A binder for this site on a cystatin-B-like protein from rays (Myliobatiformes) has to satisfy two kinds of chemistry. The target's helix places charged K19 among nonpolar A18, A22, I23 and V26, while nearby strands and loops mix polar and hydrophobic side chains. Covering the nonpolar surface releases water, but any polar group buried along with it needs a new partner.

Target sequence: MTNQGTAGGMANTTEANAKIQAIADVVKTAVQEKLGRELEVYQVNSYRSQMVAGTVYFIKILTGPGDECIHIRVMASLPHTGGGIFLHGIEDHKKLCDPITYF

Starting nanobody: EVQLVESGGGTVQPGGSLRLSCEVSGTSVDNSGVGWDRQAPGKQRELVATIIFGIVIYYADSVKGRFAISRDKDKNTVYLEMNNLKPEDTAVYYCDVDYHSPDTGQPVESWGQGTQVTVSS

A model of the two together, with the target as the first chain:
């Protein structure tokens, strides 16, 4: 049994789109503060999502030349649960080939 | 099945205003990411505005201060209020919705047929 899958788990890895880039951009300042550095490259590559009371996005972001990445976890809460889009976690020092996993 | 019907397009003079509507069926706009895109002839489609779970998260620089996206959950409808329209706003405007399929749990994107906006004197 896993917490992945439909109703409560993570969806499959999905290609970036402009809306996911916009979500990542909302939290970019928080990401840079947590990492302690500015990110001149900050391009969403792919993501996975998980339905909760809202949606949790696990986003793979290209941050450097070649295959340097981070993974971020972003929570977009439904309005009746307080609402908002917040950074919930970061995995630094990832590679493009690293799969997006739960963290 | 998710369906989107855009309306409210038309022809206006520069400086005019229009309100586009996108009626959504088959999913709730409260549980979805909804946006407006536009495509002018010979141009690439561009994202204009996005609202997710009642939060406006994006406007294209070219429309900031002039366009406003909103939603009405009771009517399951998303709006784009367009003010101070310019000839360069001429395009087909498409409503789009991102949701999770109830059958597979995977993210899915659906698009409307589009509504023409023409700004000319």
């Amino acid at each position: 049994m896993t917490n992945q899958g439909t109703a409560g788990g993570m969806a499959n890895t999905t290609e970036a789109n402009a809306k996911i880039q916009a979500i990542a951009d909302v939290v970019k300042t928080a990401v840079q503060e947590k990492l302690g550095r500015e990110l001149e490259v900050y391009q969403v590559n792919s993501y996975r999502s998980q339905m909760v009371a809202g949606t949790v996005y696990f986003i793979k972001i290209l941050t450097g030349p070649g295959d340097e990445c981070i993974h971020i976890r972003v929570m977009a809460s439904l309005p009746h649960t307080g609402g908002g889009i917040f950074l919930h976690g970061i995995e630094d020092h990832k590679k493009l080939c690293d799969p997006i996993t739960y963290f | 099945e998710v369906q989107l019907v855009e309306s409210g397009g038309g022809t206006v003079q520069p400086g005019g205003s229009l309100r586009l509507s996108c009626e959504v069926s088959g999913t709730s706009v409260d549980n979805s990411g909804v946006g407006w895109d536009r495509q002018a002839p010979g141009k690439q489609r561009e994202l204009v505005a996005t609202i997710i779970f009642g939060i406006v998260i994006y406007y294209a620089d070219s429309v900031k201060g002039r366009f406003a996206i909103s939603r009405d959950k009771d009517k399951n409808t998303v709006y784009l209020e367009m003010n101070n329209l310019k000839p360069e706003d001429t395009a087909v405007y498409y409503c789009d919705v991102d949701y999770h399929s109830p059958d597979t749990g995977q993210p899915v994107e659906s698009w409307g047929q589009g509504t023409q906006v023409t700004v000319s004197s």

Residues are numbered sequentially along each chain, without antibody conventions. Every structure and outcome here comes from computation, with no experimental measurement behind it.

Initially, the binder's CDR2 covers the nonpolar surface, with I57 against the target helix and F53 against target G54, T55, A76 and L78. In CDR3, binder D96, D98 and E109 form salt bridges with target K19. All mutations are in the binder, and each variant is built from and compared with the best design so far.

The combination G33R, I55G and P107M is predicted to destabilize the complex strongly. Originally, binder G33 grazes target K19, I55 meets target G84 and P107 rests on target T14. The variant has no reliable pose. Arginine could repel the lysine, and the other mutations could loosen their loops, but these effects cannot be separated.

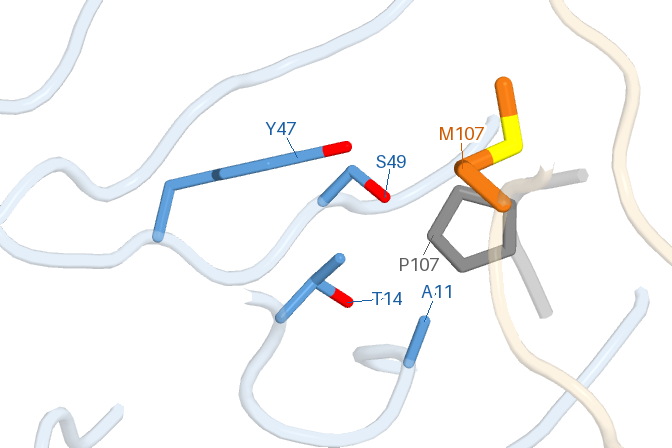
P107M laid onto the earlier design's pose near target T14 and Y47, with the old side chain gray, the new one orange and target residues blue. The close-ups each come from a single predicted structure, whose polar contacts are dashed; only those that persist from model to model count as bonds in the text.

P107T alone is also predicted to destabilize the complex strongly. No dependable pose remains to show whether threonine reaches target T14. Proline both offers a nonpolar ring and restricts the backbone, so its loss plausibly costs packing, the shape of CDR3, or both.

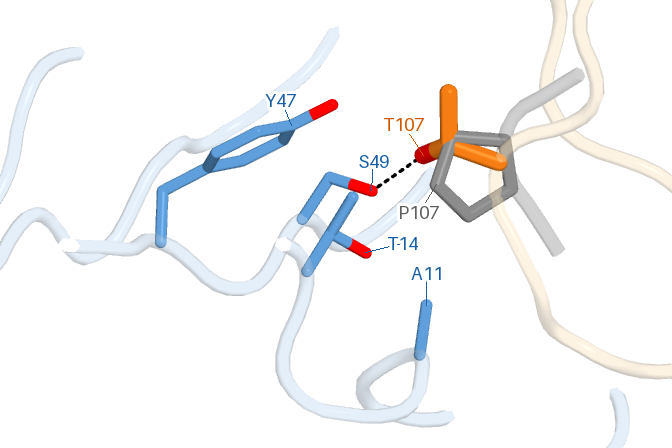
P107T near target A11, T14, Y47 and S49.

With G33I, the mutation is predicted to stabilize the complex. Where glycine in CDR1 only brushes target K19, isoleucine lies against it, probably covering the hydrocarbon stem of the lysine. CDR2 also adjusts: binder I52 gains target I85, while binder T50 loses K19 and I57 loses target A22. This variant becomes the best design so far.

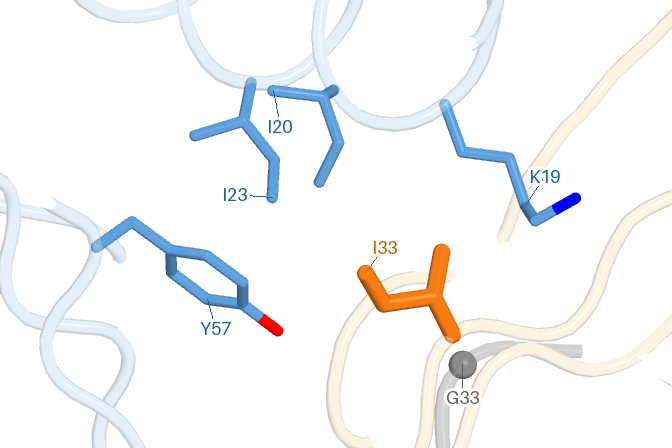
G33I beside target K19, I20 and I23.

Together, F53Q and D98Y are predicted to destabilize the complex. Glutamine keeps target A76 and reaches P79, but gives up the phenyl ring's contacts with target G54, T55 and L78. Tyrosine retains the hydrogen bond to target N17 and adds one to Y47, at the expense of the K19 salt bridge. Either exchange could account for the decline.

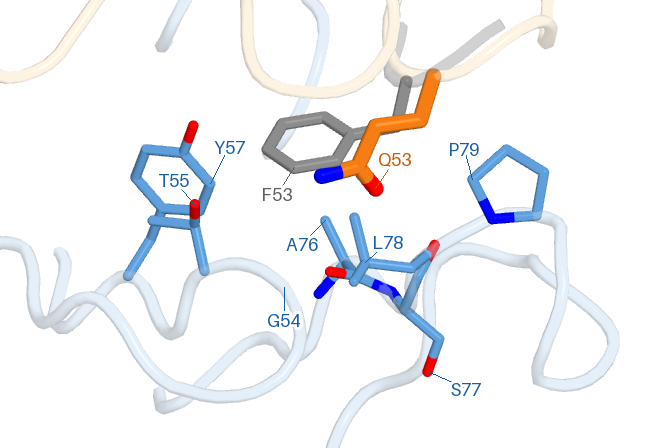
F53Q near target G54, T55, A76, L78 and P79.

Strong destabilization is predicted when Y58H, D98Y and T104G are combined. Beforehand, binder Y58 touches target A22 and hydrogen-bonds to target D25, while binder T104 has no lasting partner. The variant cannot be placed with confidence. Removing the charge at 98 may contribute, as may a shorter side chain at 58 or a more flexible CDR3.

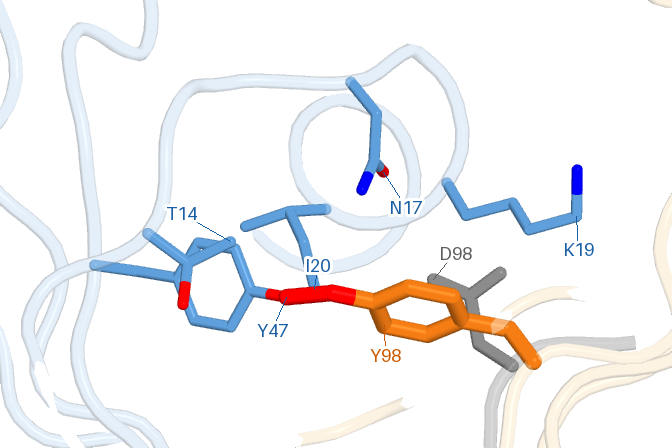
D98Y near target N17, K19 and Y47.

A variant carrying D30E, I33K and D98Y is predicted to destabilize the complex severely. Binder D30 had touched target P79, and I33 and D98 had both engaged target K19. The new pose is unresolved. Adding a positive charge near that lysine while removing a negative one is a plausible cause, although no mutation is isolated.

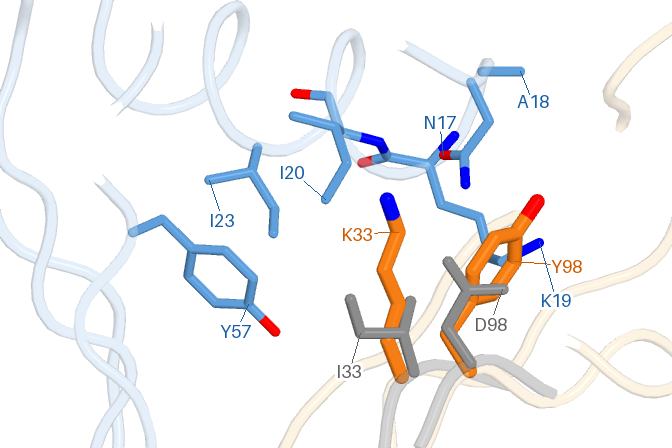
D98Y and I33K laid onto the earlier design's pose around target N17, K19 and I23.

F53G, D98L and Q106E together leave the predicted stability about unchanged. Glycine abandons the phenyl ring's contacts, and leucine only skims target N17, K19, I20 and Y47. Glutamate keeps the contacts with target A11 and N12 and adds a hydrogen bond to N12, while binder I57 gains target A22 and V26. These gains may offset the losses, but the contacts do not clearly explain such tolerance. The mutations are not kept.

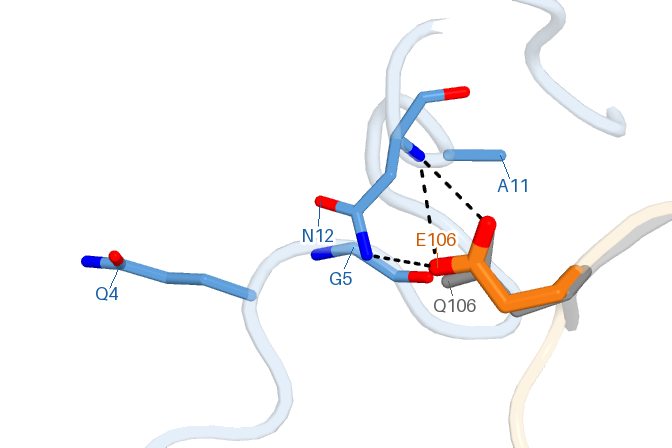
Q106E beside target A11 and N12.

The set D98Y, G105H and E109Y is predicted to destabilize the complex markedly. Y98 hydrogen-bonds to target N17 and Y47, H105 makes only glancing contact with target A11 and M51, and Y109 hardly reaches target K19. The salt bridges from both 98 and 109 disappear. Binder T50 gains a hydrogen bond to K19, which apparently cannot replace them.

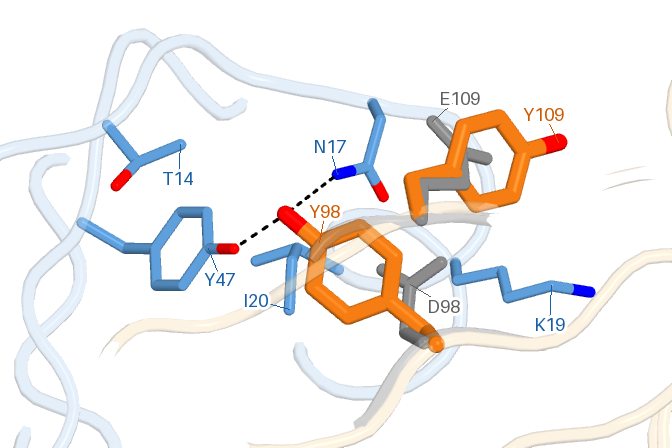
D98Y and E109Y near target N17, K19 and Y47.

For I33S, V56A and D96E, the prediction is a much less stable complex. Binder I33 and D96 had engaged target K19, and V56 had touched target V26, G84 and I85. No trustworthy pose emerges. Serine and alanine offer less nonpolar surface, and the longer glutamate may misplace its charge, so the cause remains open.

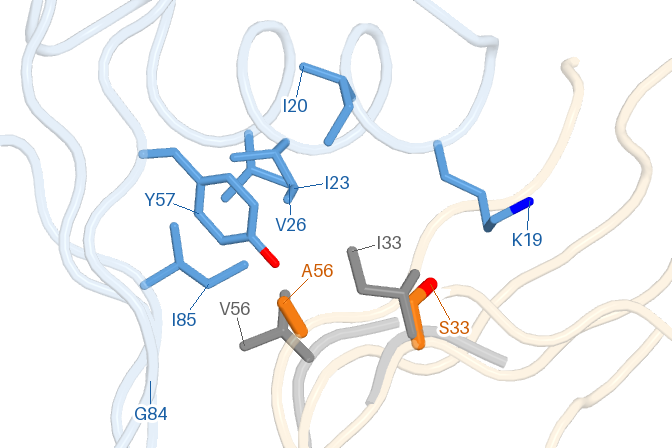
V56A and I33S laid onto the earlier design's pose near target K19, V26, G84 and I85.

Introducing F53L, D98G and G105P is predicted to destabilize the complex greatly. This removes the ring against target A76 and L78 and the carboxylate serving target N17 and K19, and the binder's placement becomes uncertain. Since an earlier variant tolerates losing both, the backbone effects of a new glycine and proline in CDR3 are reasonable suspects.

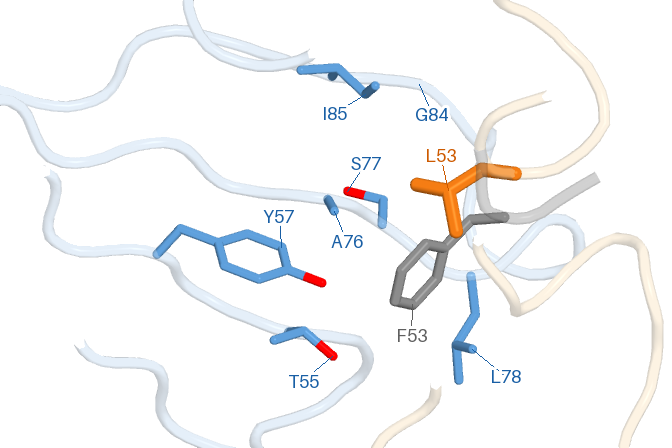
F53L near target T55, A76 and L78.

Three CDR2 mutations, I52M, V56I and Y58L, are predicted to destabilize the complex. M52 leaves target I23 and I85 for K19, and I56 keeps target V26 and I85 but loses G84. L58 trades target A22 and the D25 hydrogen bond for contact with A18. Binder F53 also slips from target G54 and L78, suggesting that shape matters here as well as hydrophobicity.

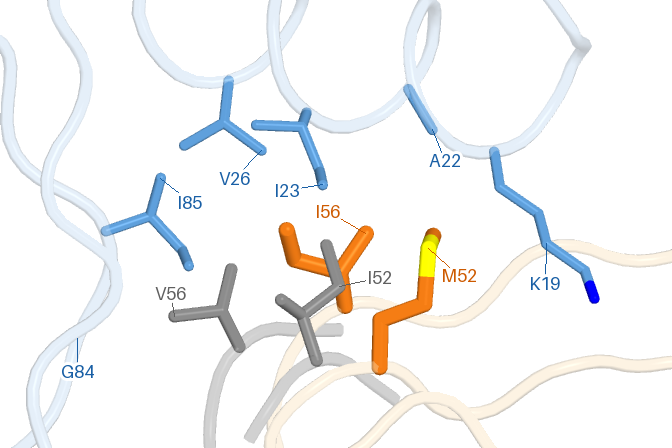
V56I and I52M near target K19, I23, V26 and I85.

Pairing N31E with I55V is predicted to stabilize the complex. Binder residue 31 still touches target L78, while the smaller V55 leaves target P79 and only grazes G84. Nearby, binder F53 gains target S77, I57 regains A22 and T50 regains K19, although binder V56 loses contacts and Y58 loses its hydrogen bond. CDR2 may settle more favorably, but neither mutation can be credited alone. Both are carried forward.

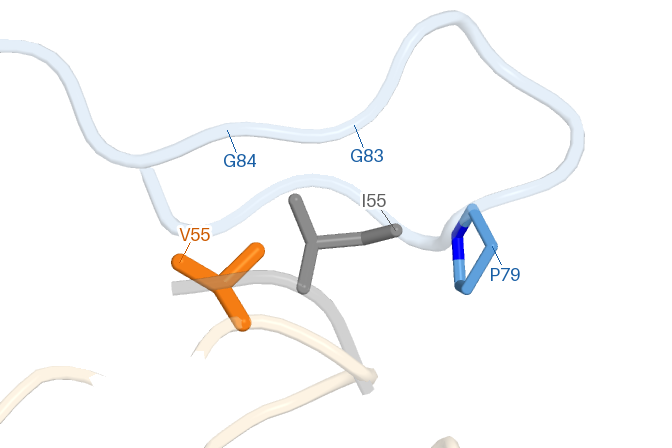
I55V near target P79, G83 and G84.

D96S, T104N and G105N are jointly predicted to stabilize the complex. Serine replaces a salt bridge to target K19 with a hydrogen bond. N104 has no steady partner, and N105 lightly brushes target A11 and M51. With binder D98 and E109 already pairing with the lysine, a neutral group may be cheaper to bury, though the asparagines could also act through loop shape. All three enter the best design so far.

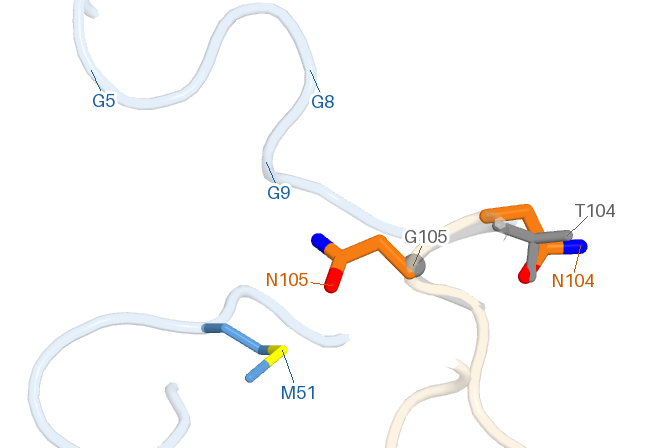
G105N and T104N near target G5, G8, G9 and M51.

On its own, Q106E has essentially no effect on predicted stability. Like glutamine, glutamate touches target A11 and N12 and hydrogen-bonds to the N12 backbone. Its additional bond to N12 may only repay the cost of stripping water from a charge. Q106 is retained.

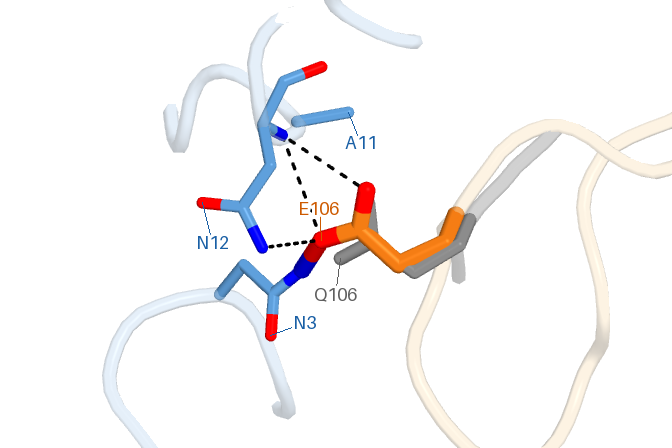
Q106E beside target N3, A11 and N12.

The single mutation S96T is predicted to destabilize the complex. The hydrogen bond to target K19 survives, but binder T50, F53 and I57 lose target K19, S77 and A22, respectively, while V55 and V56 gain contacts. The added methyl group may shift the binder's seating, so S96 stays.

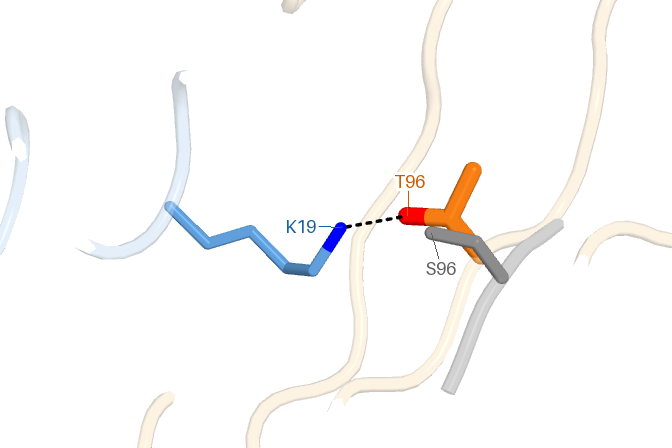
S96T beside target K19.

Combining F53W with Q106R is predicted to destabilize the complex substantially. Tryptophan keeps target A76, L78 and P79 but loses G54, T55 and S77. Arginine gives up target N12, including the backbone hydrogen bond, and scarcely reaches A11. Either larger side chain could be a poor fit.

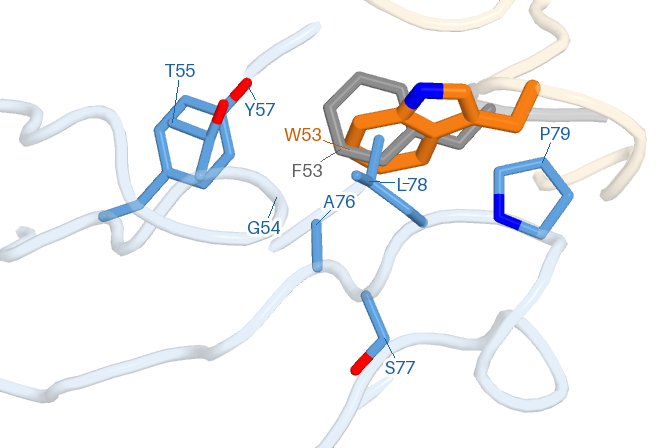
F53W near target G54, T55, A76, S77, L78 and P79.

The best design overall carries N31E, G33I, I55V, D96S, T104N and G105N. Its interface is modelled with confidence, and the complex is predicted to be far more stable than at the start.

Final nanobody: EVQLVESGGGTVQPGGSLRLSCEVSGTSVDESIVGWDRQAPGKQRELVATIIFGVVIYYADSVKGRFAISRDKDKNTVYLEMNNLKPEDTAVYYCSVDYHSPDNNQPVESWGQGTQVTVSS

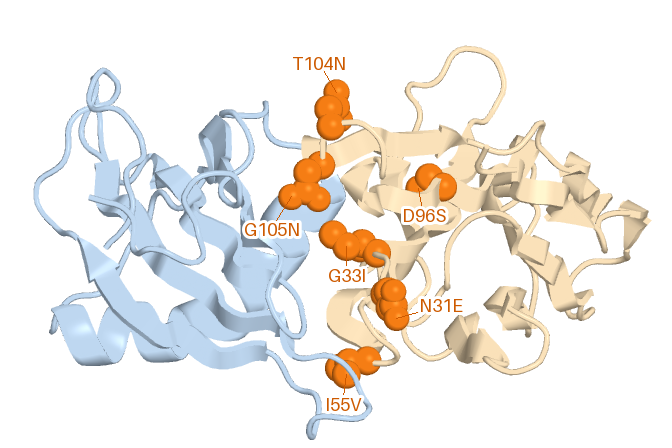
The whole final complex, with the target pale blue, the binder pale orange and side chains that differ from the start as orange spheres.

The predictions favor a binder that meets both the stem and the charge of target K19. That means nonpolar I33, carboxylates at binder 98 and 109, and a small hydroxyl side chain at 96, where serine outperforms threonine. Variants with a positive residue at 33 or tyrosine at 98 fare poorly, though always alongside other mutations.

On the nonpolar surface, the models favor binder I52 and I57 against target I23, V26 and I85, and F53 against the A76 to P79 stretch, although one combination tolerates losing both F53 and D98. In CDR3, they favor keeping H100 against target S49 and M51, glutamine or glutamate at 106 for target N12, and proline at 107 against target T14 and Y47. The changes to avoid are replacing that proline, removing both remaining salt bridges to K19, and adding bulk at 53 and 106 together.